Antibody mutations against an AsnC family regulator

The target is an AsnC family transcriptional regulator from Loktanella, possibly a single domain of it: MTTCVFVQIRCTPGTTYDVADAIALREIHSELYSTSGDFDLLMKAYVPTDRDVGHFINESVAGIKGIERTLTTLTFKAF

The starting antibody Fv, with its heavy (H:) and light (L:) chains each numbered sequentially, is: VH: EVQLVESGGGLIQPGGSLRLSCVVSGFNINSFSLSWIRQAPGKGLEWVSVIPLGGGIYYADSVKGRFTISRDSSQNTLYLQMNSLRAEDTAVYYCARGSKIFDAWGQGTLVTVSS VL: DIQMTQSPSPLSASVGDRVTITCQASQDIDDNLNWYQQKPGKAPKLLIHDAKNRVAGVPSRFSGSGSGTDFTFTISSLQPEDIATYYCQQSYEYPITFGGGTKVEIK

Computed backbone of the complex, before any changes:
Amino acid sequence: MTTCVFVQIRCTPGTTYDVADAIALREIHSELYSTSGDFDLLMKAYVPTDRDVGHFINESVAGIKGIERTLTTLTFKAF
Amino acid sequence: EVQLVESGGGLIQPGGSLRLSCVVSGFNINSFSLSWIRQAPGKGLEWVSVIPLGGGIYYADSVKGRFTISRDSSQNTLYLQMNSLRAEDTAVYYCARGSKIFDAWGQGTLVTVSS
Amino acid sequence: DIQMTQSPSPLSASVGDRVTITCQASQDIDDNLNWYQQKPGKAPKLLIHDAKNRVAGVPSRFSGSGSGTDFTFTISSLQPEDIATYYCQQSYEYPITFGGGTKVEIK
């Protein structure tokens, strides 16, 4: 059982592609996009329902250089 | 520095059991999926099993029901319990970081199944 | 299961040659194809993931291309230290499968 979340990631300038590659190698995401605005990446991920979402996301990206902050959006229903 | 170190290989008779260990360092074991991949002497690579970061454990059909993958996060160790060993299980067993993309590997431990 | 077929195997080339290895999947796998280098007596090393993305620290002479069923790995100018067996591997679905390997030798 998993919960779908979207994670916006702000990267240190010049590091966005390195951060994206690190995410890909960890296989965190189901989808990953570069974006405009206050954040540089948008990640769709599935979190096991028996895990704390915030803790899981934080552990999943631990040690990736270039991440300044993340914003996780929970989802409730797909249409 | 990322390191994965396998141990527990050796010579065993058919039908026997062995447990392989892979001690990891230089990364958070809870931030990555972990896998076992094997290579018979002089042959190519064969995926064995994965314990993923999220989701379920998977096994190759050739080992399903005989091998069990597990991990102990407090000891930074991945395990492979191998039961009912057969001659075709003879291989170097690699511990690898990843579930589908294997970006770090140990040096392997040799398992020889022979009478 | 997805069968991965590599060619040529083996391959002999001279230092400085352009070396090309192909990998064919038995079904469409999009860009879910990785390349590994294995030197004698050593563990494999990931060079390229998702068909064309070079791993940090891998020399620029190594490259990958392709999508769908047909993939190519290229060494633009073969060096003596590139003697190894190269494997492709699909990451599209379980069971994970590898190509049979291409042993690259210096003639």
């Amino acid at each position: 059982m998993t919960t779908c979340v979207f994670v916006q990631i702000r990267c240190t300038p010049g590091t966005t592609y390195d951060v994206a590659d690190a995410i890909a190698l960890r296989e965190i995401h189901s989808e990953l996009y570069s974006t405009s605005g206050d954040f540089d990446l948008l990640m769709k991920a599935y979190v096991p329902t028996d895990r704390d979402v915030g803790h899981f996301i934080n552990e999943s990206v631990a040690g990736i250089k270039g991440i300044e902050r993340t914003l996780t959006t929970l989802t409730f229903k797909a249409f | 520095e990322v390191q994965l170190v396998e141990s527990g290989g050796g010579l065993i008779q058919p039908g026997g059991s062995l447990r392989l260990s892979c001690v990891v360092s230089g990364f958070n074991i809870n931030s990555f999926s972990l896998s076992w991949i094997r290579q018979a002497p002089g042959k190519g690579l064969e995926w064995v099993s994965v314990i993923p970061l999220g989701g379920g454990i998977y096994y190759a059909d050739s080992v399903k029901g005989r091998f069990t993958i597990s991990r102990d996060s407090s000891q930074n160790t991945l395990y492979l319990q191998m039961n009912s060993l057969r001659a075709e299980d003879t291989a170097v067993y690699y511990c690898a970081r990843g579930s589908k993309i294997f970006d770090a590997w140990g040096q392997g431990t040799l398992v020889t199944v022979s009478s | 299961d997805i069968q991965m077929t590599q060619s040529p195997s083996p391959l002999s080339a001279s230092v400085g040659d352009r070396v090309t290895i192909t990998c064919q999947a038995s079904q469409d796998i999009d860009d879910n194809l990785n390349w590994y280098q294995q030197k004698p007596g050593k563990a494999p090393k990931l060079l390229i993931h998702d068909a064309k993305n070079r791993v940090a620290g891998v020399p620029s002479r190594f490259s990958g291309s392709g999508s769908g069923t047909d993939f190519t790995f290229t060494i633009s100018s073969l060096q003596p230290e590139d003697i190894a067996t190269y494997y492709c591997q699909q990451s599209y679905e379980y069971p994970i499968t590898f190509g049979g390997g291409t042993k690259v030798e210096i003639k």

All structures and binding outcomes here are computer predictions, not measurements.

1. Is complex formation favoured by mutating H:asparagine 30 to lysine, H:glycine 98 to aspartate and H:serine 99 to arginine? It is predicted to be strongly disfavoured. In the starting design, H:Asn30 rests against target Glu59, and H:Ser99 hydrogen bonds to target Glu27 through both backbone and side chain. The variant has no reliable pose, but an acid and a bulky arginine may fit poorly beside Glu27.

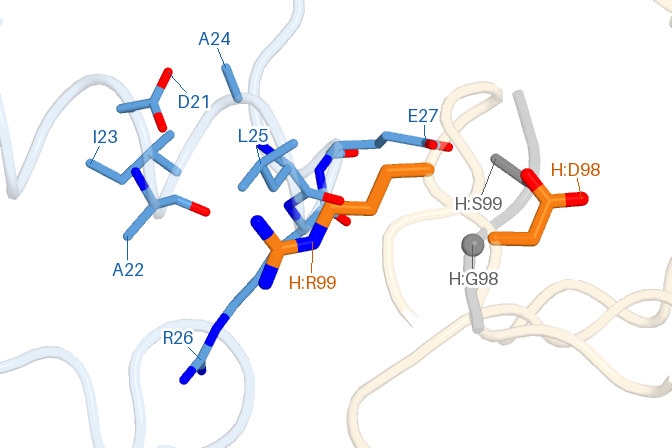
H:serine 99 to arginine and H:glycine 98 to aspartate are shown near target residues Asp21 to Glu27, with old side chains gray, new ones orange and the target blue. Dashes in these pictures mark polar contacts in a single prediction; the discussion ignores those that don't recur across predictions.

2. Is it neutral for binding to mutate H:leucine 53 to phenylalanine and H:isoleucine 101 to leucine? No, it is predicted to be detrimental, so the starting design stays. There, H:Leu53 lies against target Phe56 and Ser60, and the H:Ile101 backbone bonds to target Glu27. The variant cannot be placed with confidence, leaving the loss unexplained.

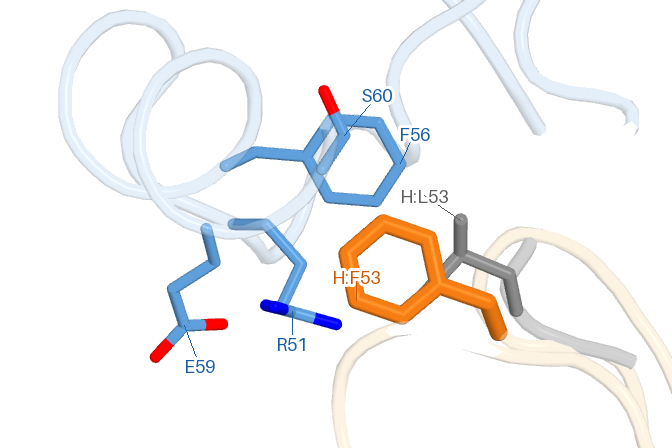
H:leucine 53 to phenylalanine is shown with target Arg51, Phe56, Glu59 and Ser60.

3. Where does a variant with H:serine 31 to asparagine, H:serine 33 to asparagine and H:isoleucine 101 to leucine stand? It is ahead in predicted binding and becomes the best design so far. H:Ser31 bonds to the backbone of target Glu59, whereas H:Asn31, in a shifted pose, bonds to both Arg51 and Glu59. H:Asn33 hydrogen bonds to target Glu27, where serine has no steady contact. H:Leu101 keeps the backbone bond to Glu27 and, along with L:Val55, gains packing against target Leu25. The longer amides and the hydrophobic contact may both help.

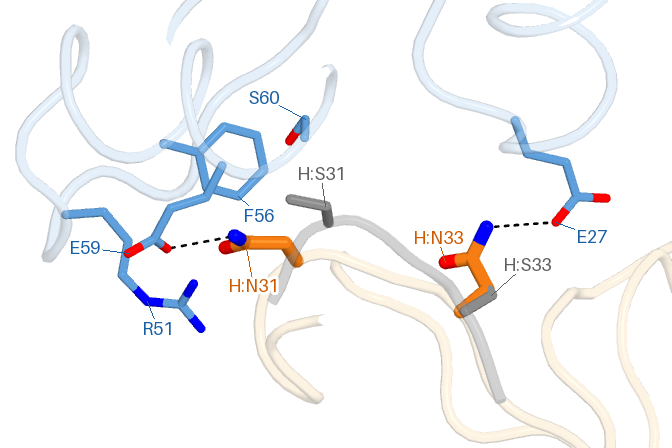
H:serine 31 to asparagine and H:serine 33 to asparagine are shown in the new pose with target Glu27, Arg51 and Glu59.

4. Is this binder improved by H:phenylalanine 32 to glutamate and H:serine 99 to aspartate? It appears not; predicted binding worsens greatly. The ring's packing against target Arg26 all but vanishes, and H:Asp99 keeps only the backbone bond to target Glu27. The H:Asn33 bond and L:Val55 packing also go. Glu27 plausibly repels the added acids.

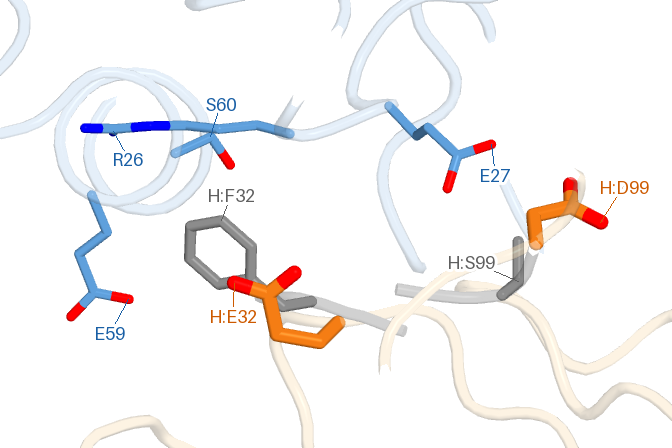
H:serine 99 to aspartate and H:phenylalanine 32 to glutamate appear beside target Arg26 and Glu27.

5. What happens to binding with H:asparagine 30 to leucine and H:leucine 101 to proline? It is expected to fall sharply, and no dependable pose emerges. Both original residues bond through their backbones, H:Asn30 to target Arg51 and H:Leu101 to target Glu27. Proline has no backbone amide hydrogen to offer Glu27, a likely cost, although H:Leu30 may also hurt.

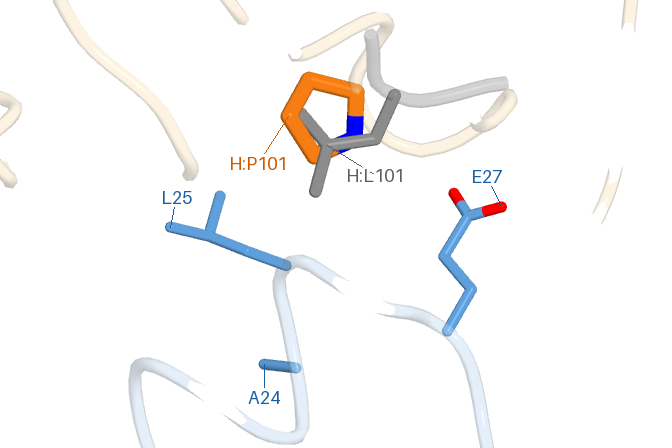
H:leucine 101 to proline is shown with target Ala24, Leu25 and Glu27.

6. Do H:phenylalanine 32 to serine, H:lysine 100 to alanine and L:arginine 54 to methionine favour or disfavour the complex? They heavily disfavour it in the prediction. Beforehand, H:Phe32 leans on target Arg26, the H:Lys100 backbone bonds to target Glu27, and L:Arg54 only grazes target Asp21. With no trustworthy new pose, lost ring packing and an altered loop shape are only possible causes.

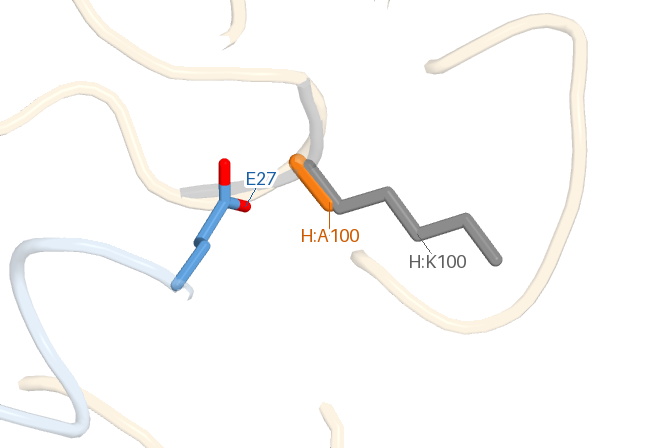
H:lysine 100 to alanine is overlaid on the earlier pose beside target Glu27.

7. Are H:phenylalanine 32 to isoleucine and H:leucine 101 to arginine neutral together? No, they are predicted to be very detrimental. H:Ile32 loses the contact with target Arg26. H:Arg101 keeps the backbone bond to target Glu27 and adds a bond to the backbone of target Ala24, but stops packing against Leu25. The new bond apparently cannot repay the lost packing.

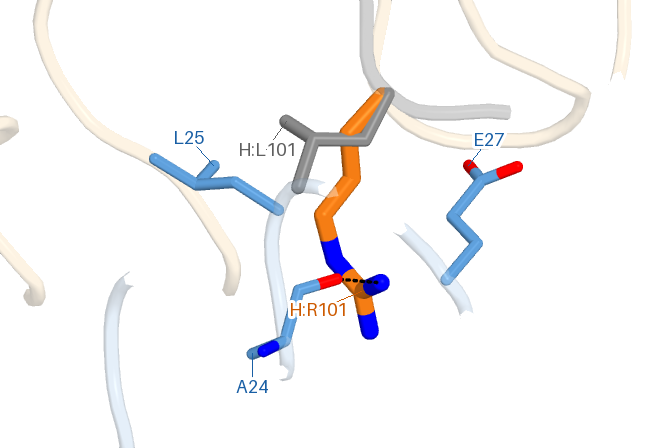
H:leucine 101 to arginine is drawn with target Ala24, Leu25 and Glu27.

8. How does a variant with H:asparagine 31 to leucine and H:serine 99 to threonine compare with the best design so far? It falls far behind in computed binding, with no convincing pose. Leucine cannot reproduce the amide's hydrogen bonds to target Arg51 and Glu59. Threonine retains a hydroxyl, but its extra methyl may crowd the loop around target Glu27.

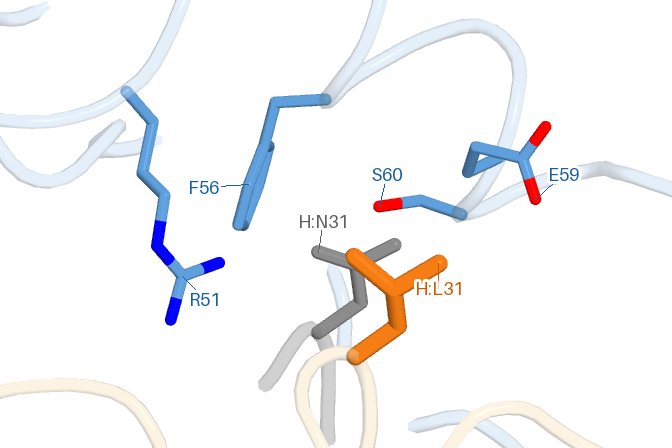
H:asparagine 31 to leucine appears with target Arg51, Phe56, Glu59 and Ser60.

9. Does the binder improve with H:asparagine 33 to arginine, H:aspartate 103 to glutamate and L:asparagine 53 to aspartate? Apparently not; predicted binding is about the same, and the mutations are not kept. H:Arg33 still bonds to target Glu27, now at its backbone. Either acid at H:103 touches target Leu25, and L:53 remains at the fringe of target Asp21, so the contacts change little.

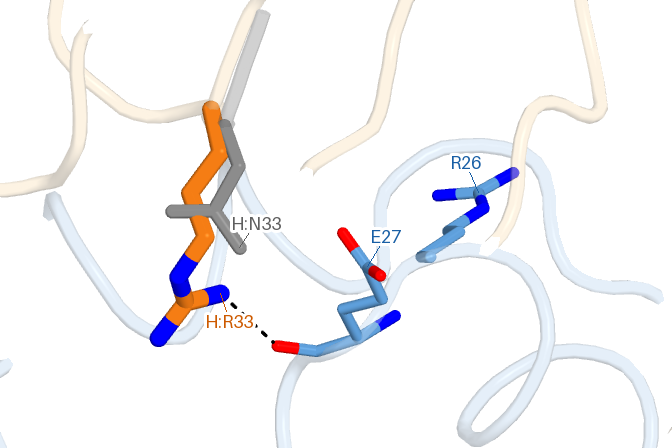
H:asparagine 33 to arginine is shown with target Arg26 and Glu27.

10. What do H:asparagine 28 to threonine and H:leucine 53 to phenylalanine do to binding? It is predicted to rise, and both carry forward. H:28 only brushes target Glu59 either way. Where H:Leu53 hardly reaches target Phe56, H:Phe53 packs against Pro48 and Phe56 and bonds to Arg51 through its backbone, making it the likelier contributor. The same mutation is part of the loss in variant 2, so its value may depend on the shifted pose.

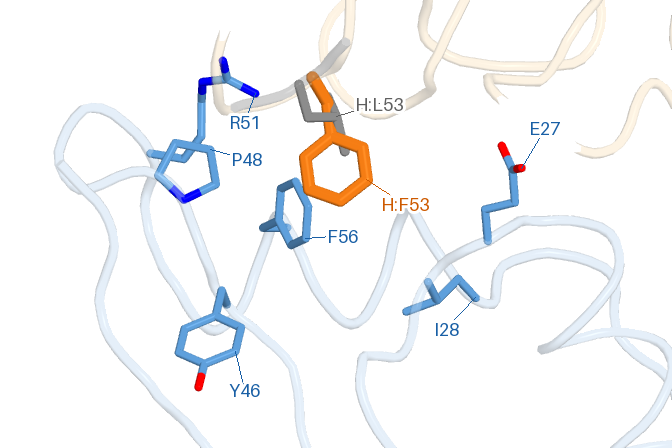
H:leucine 53 to phenylalanine is drawn among target Tyr46, Pro48, Arg51 and Phe56.

11. Is complex formation favoured by H:asparagine 30 to isoleucine and H:aspartate 103 to serine? It is favoured in the model, giving a new best design so far. H:Ile30 keeps the backbone bond to target Arg51 and adds packing against it. H:Ser103 still touches target Leu25 and now hydrogen bonds to its backbone, as a small hydroxyl readily can. Either addition could explain the gain.

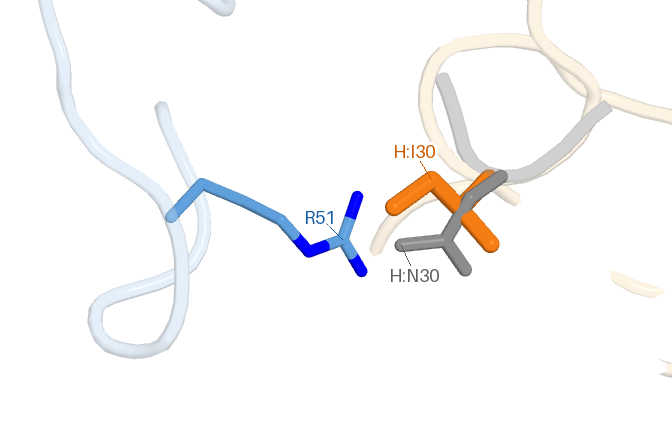
H:asparagine 30 to isoleucine is shown beside target Arg51.

12. Is the pairing of H:serine 103 to isoleucine and L:histidine 49 to lysine neutral? No, modelled binding suffers. H:Ile103 loses the bond to the backbone of target Leu25, while L:Lys49 trades a hydrogen bond to target Asp21 for a salt bridge. H:Phe53 gains contact with target Ile28, but H:Phe32, H:Asn33 and L:Val55 each lose an interaction, which seems to outweigh the gains.

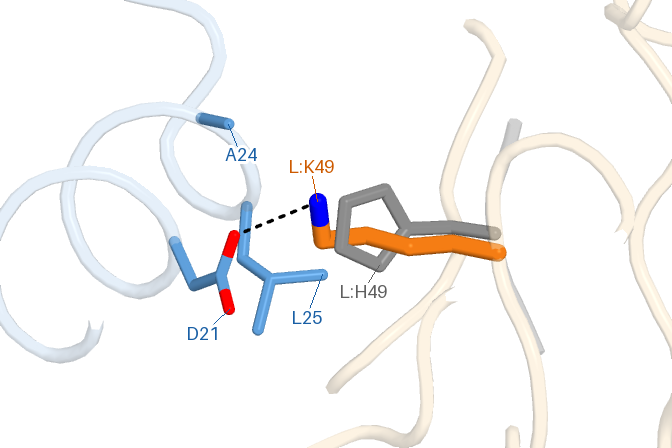
L:histidine 49 to lysine appears with target Asp21, Ala24 and Leu25.

13. Where do H:glycine 56 to glutamate, H:serine 99 to alanine and L:asparagine 53 to lysine leave the binder? It is roughly level in predicted binding, so the best design so far stays. H:56 still lacks steady contact, and L:53 still skims target Asp21. H:Ala99 loses the side-chain bond to target Glu27 but keeps the backbone one, suggesting that small size matters more here than the hydroxyl.

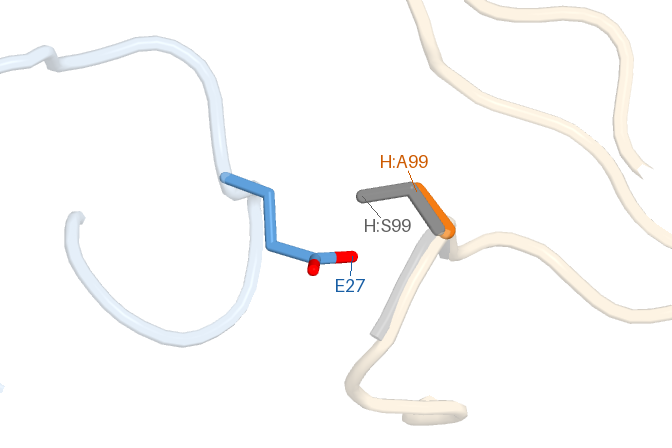
H:serine 99 to alanine is shown beside target Glu27.

14. Is the binder improved by H:threonine 28 to lysine and H:leucine 101 to asparagine? It seems not; computed binding hardly moves, and neither is kept. H:Lys28 turns a glancing contact with target Glu59 into a salt bridge, and H:Asn101 adds a side-chain bond to target Glu27. However, both H:101 and H:Ser103 let go of target Leu25, so gains and losses may cancel.

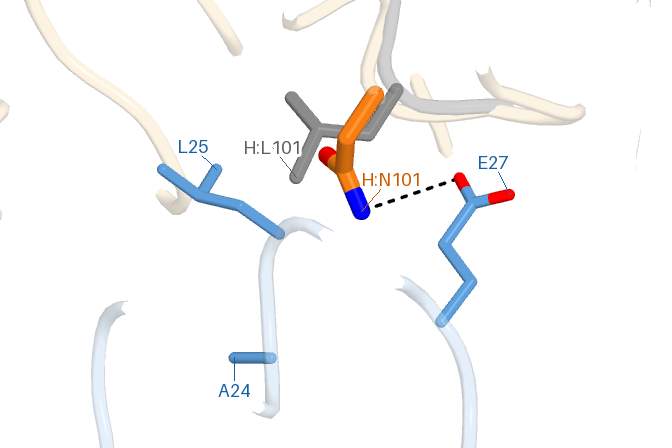
H:leucine 101 to asparagine is drawn with target Ala24, Leu25 and Glu27.

15. What happens to binding with H:phenylalanine 53 to arginine and H:glycine 98 to glutamate? It is predicted to drop steeply, and the pose is uncertain. Arginine replaces the ring lying against target Pro48 and Phe56 with a charge. Glutamate adds bulk and like charge where glycine just meets target Glu27, possibly repeating a problem of variant 1.

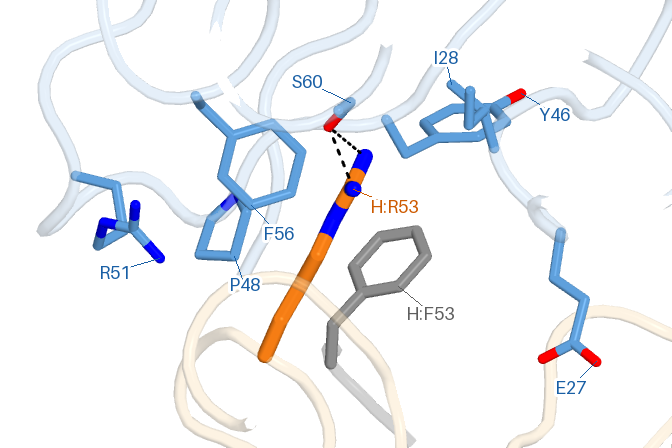
H:phenylalanine 53 to arginine appears among target Tyr46, Pro48, Arg51 and Phe56.

16. Is the complex favoured or disfavoured by H:isoleucine 30 to leucine and H:lysine 100 to serine? It is strongly disfavoured in the prediction. H:Leu30 loses both the packing and the bond with target Arg51. H:Ser100 bonds to target Asp18 and Asp21 in place of Glu27, which suggests that the binder has slipped from its earlier position.

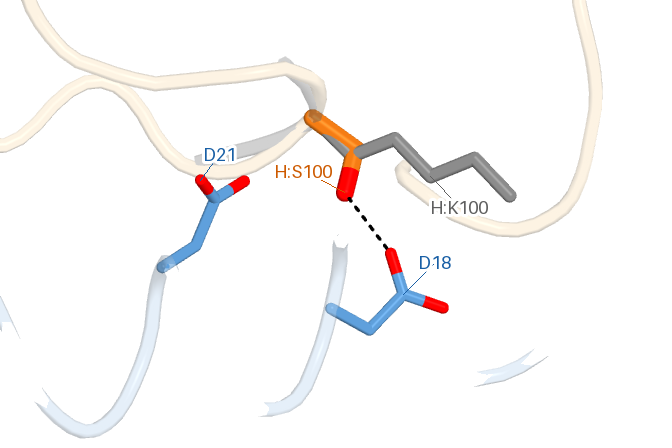
H:lysine 100 to serine is shown in the new pose with target Asp18 and Asp21.

The best design overall is variant 11, which has a confidently modelled interface and is predicted to bind far better than the start. It carries H:Thr28, H:Ile30, H:Asn31, H:Asn33, H:Phe53, H:Leu101 and H:Ser103, with the light chain unchanged: VH: EVQLVESGGGLIQPGGSLRLSCVVSGFTIINFNLSWIRQAPGKGLEWVSVIPFGGGIYYADSVKGRFTISRDSSQNTLYLQMNSLRAEDTAVYYCARGSKLFSAWGQGTLVTVSS VL: DIQMTQSPSPLSASVGDRVTITCQASQDIDDNLNWYQQKPGKAPKLLIHDAKNRVAGVPSRFSGSGSGTDFTFTISSLQPEDIATYYCQQSYEYPITFGGGTKVEIK

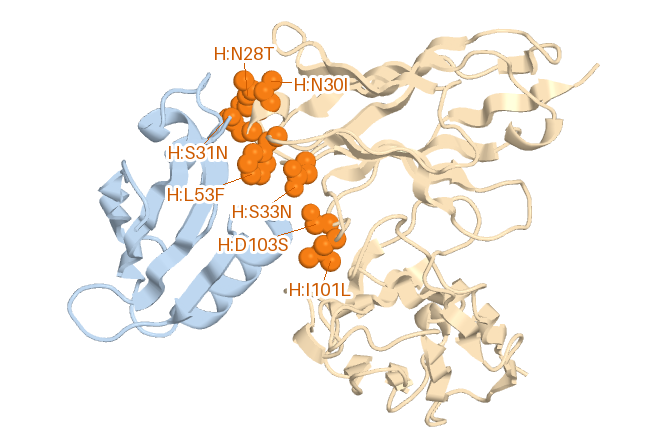
The whole final complex is shown with the target pale blue, the binder pale orange and the side chains that differ from the start as orange spheres.

What does this target want from a binder? The mutations come in groups, so individual preferences are inferences. The predictions favour holding target Glu27 with the backbone of H:99 to H:101 and a hydrogen bond donor at H:33, while keeping H:Gly98, H:Lys100 and a small serine or alanine at H:99. They favour aromatic rings at H:32, against target Arg26, and at H:53, against target Pro48 and Phe56. Isoleucine at H:30 suits target Arg51, and an amide at H:31 suits target Glu59. H:Leu101, H:Ser103, L:Val55 and L:His49 surround target Leu25, with the histidine also bonding to Asp21.

The predictions argue against acids or added bulk at H:98 and H:99, loss of either ring, leucine at H:30 or H:31, and proline or arginine at H:101. New salt bridges bring no predicted gain in variants that also give up contacts with target Leu25.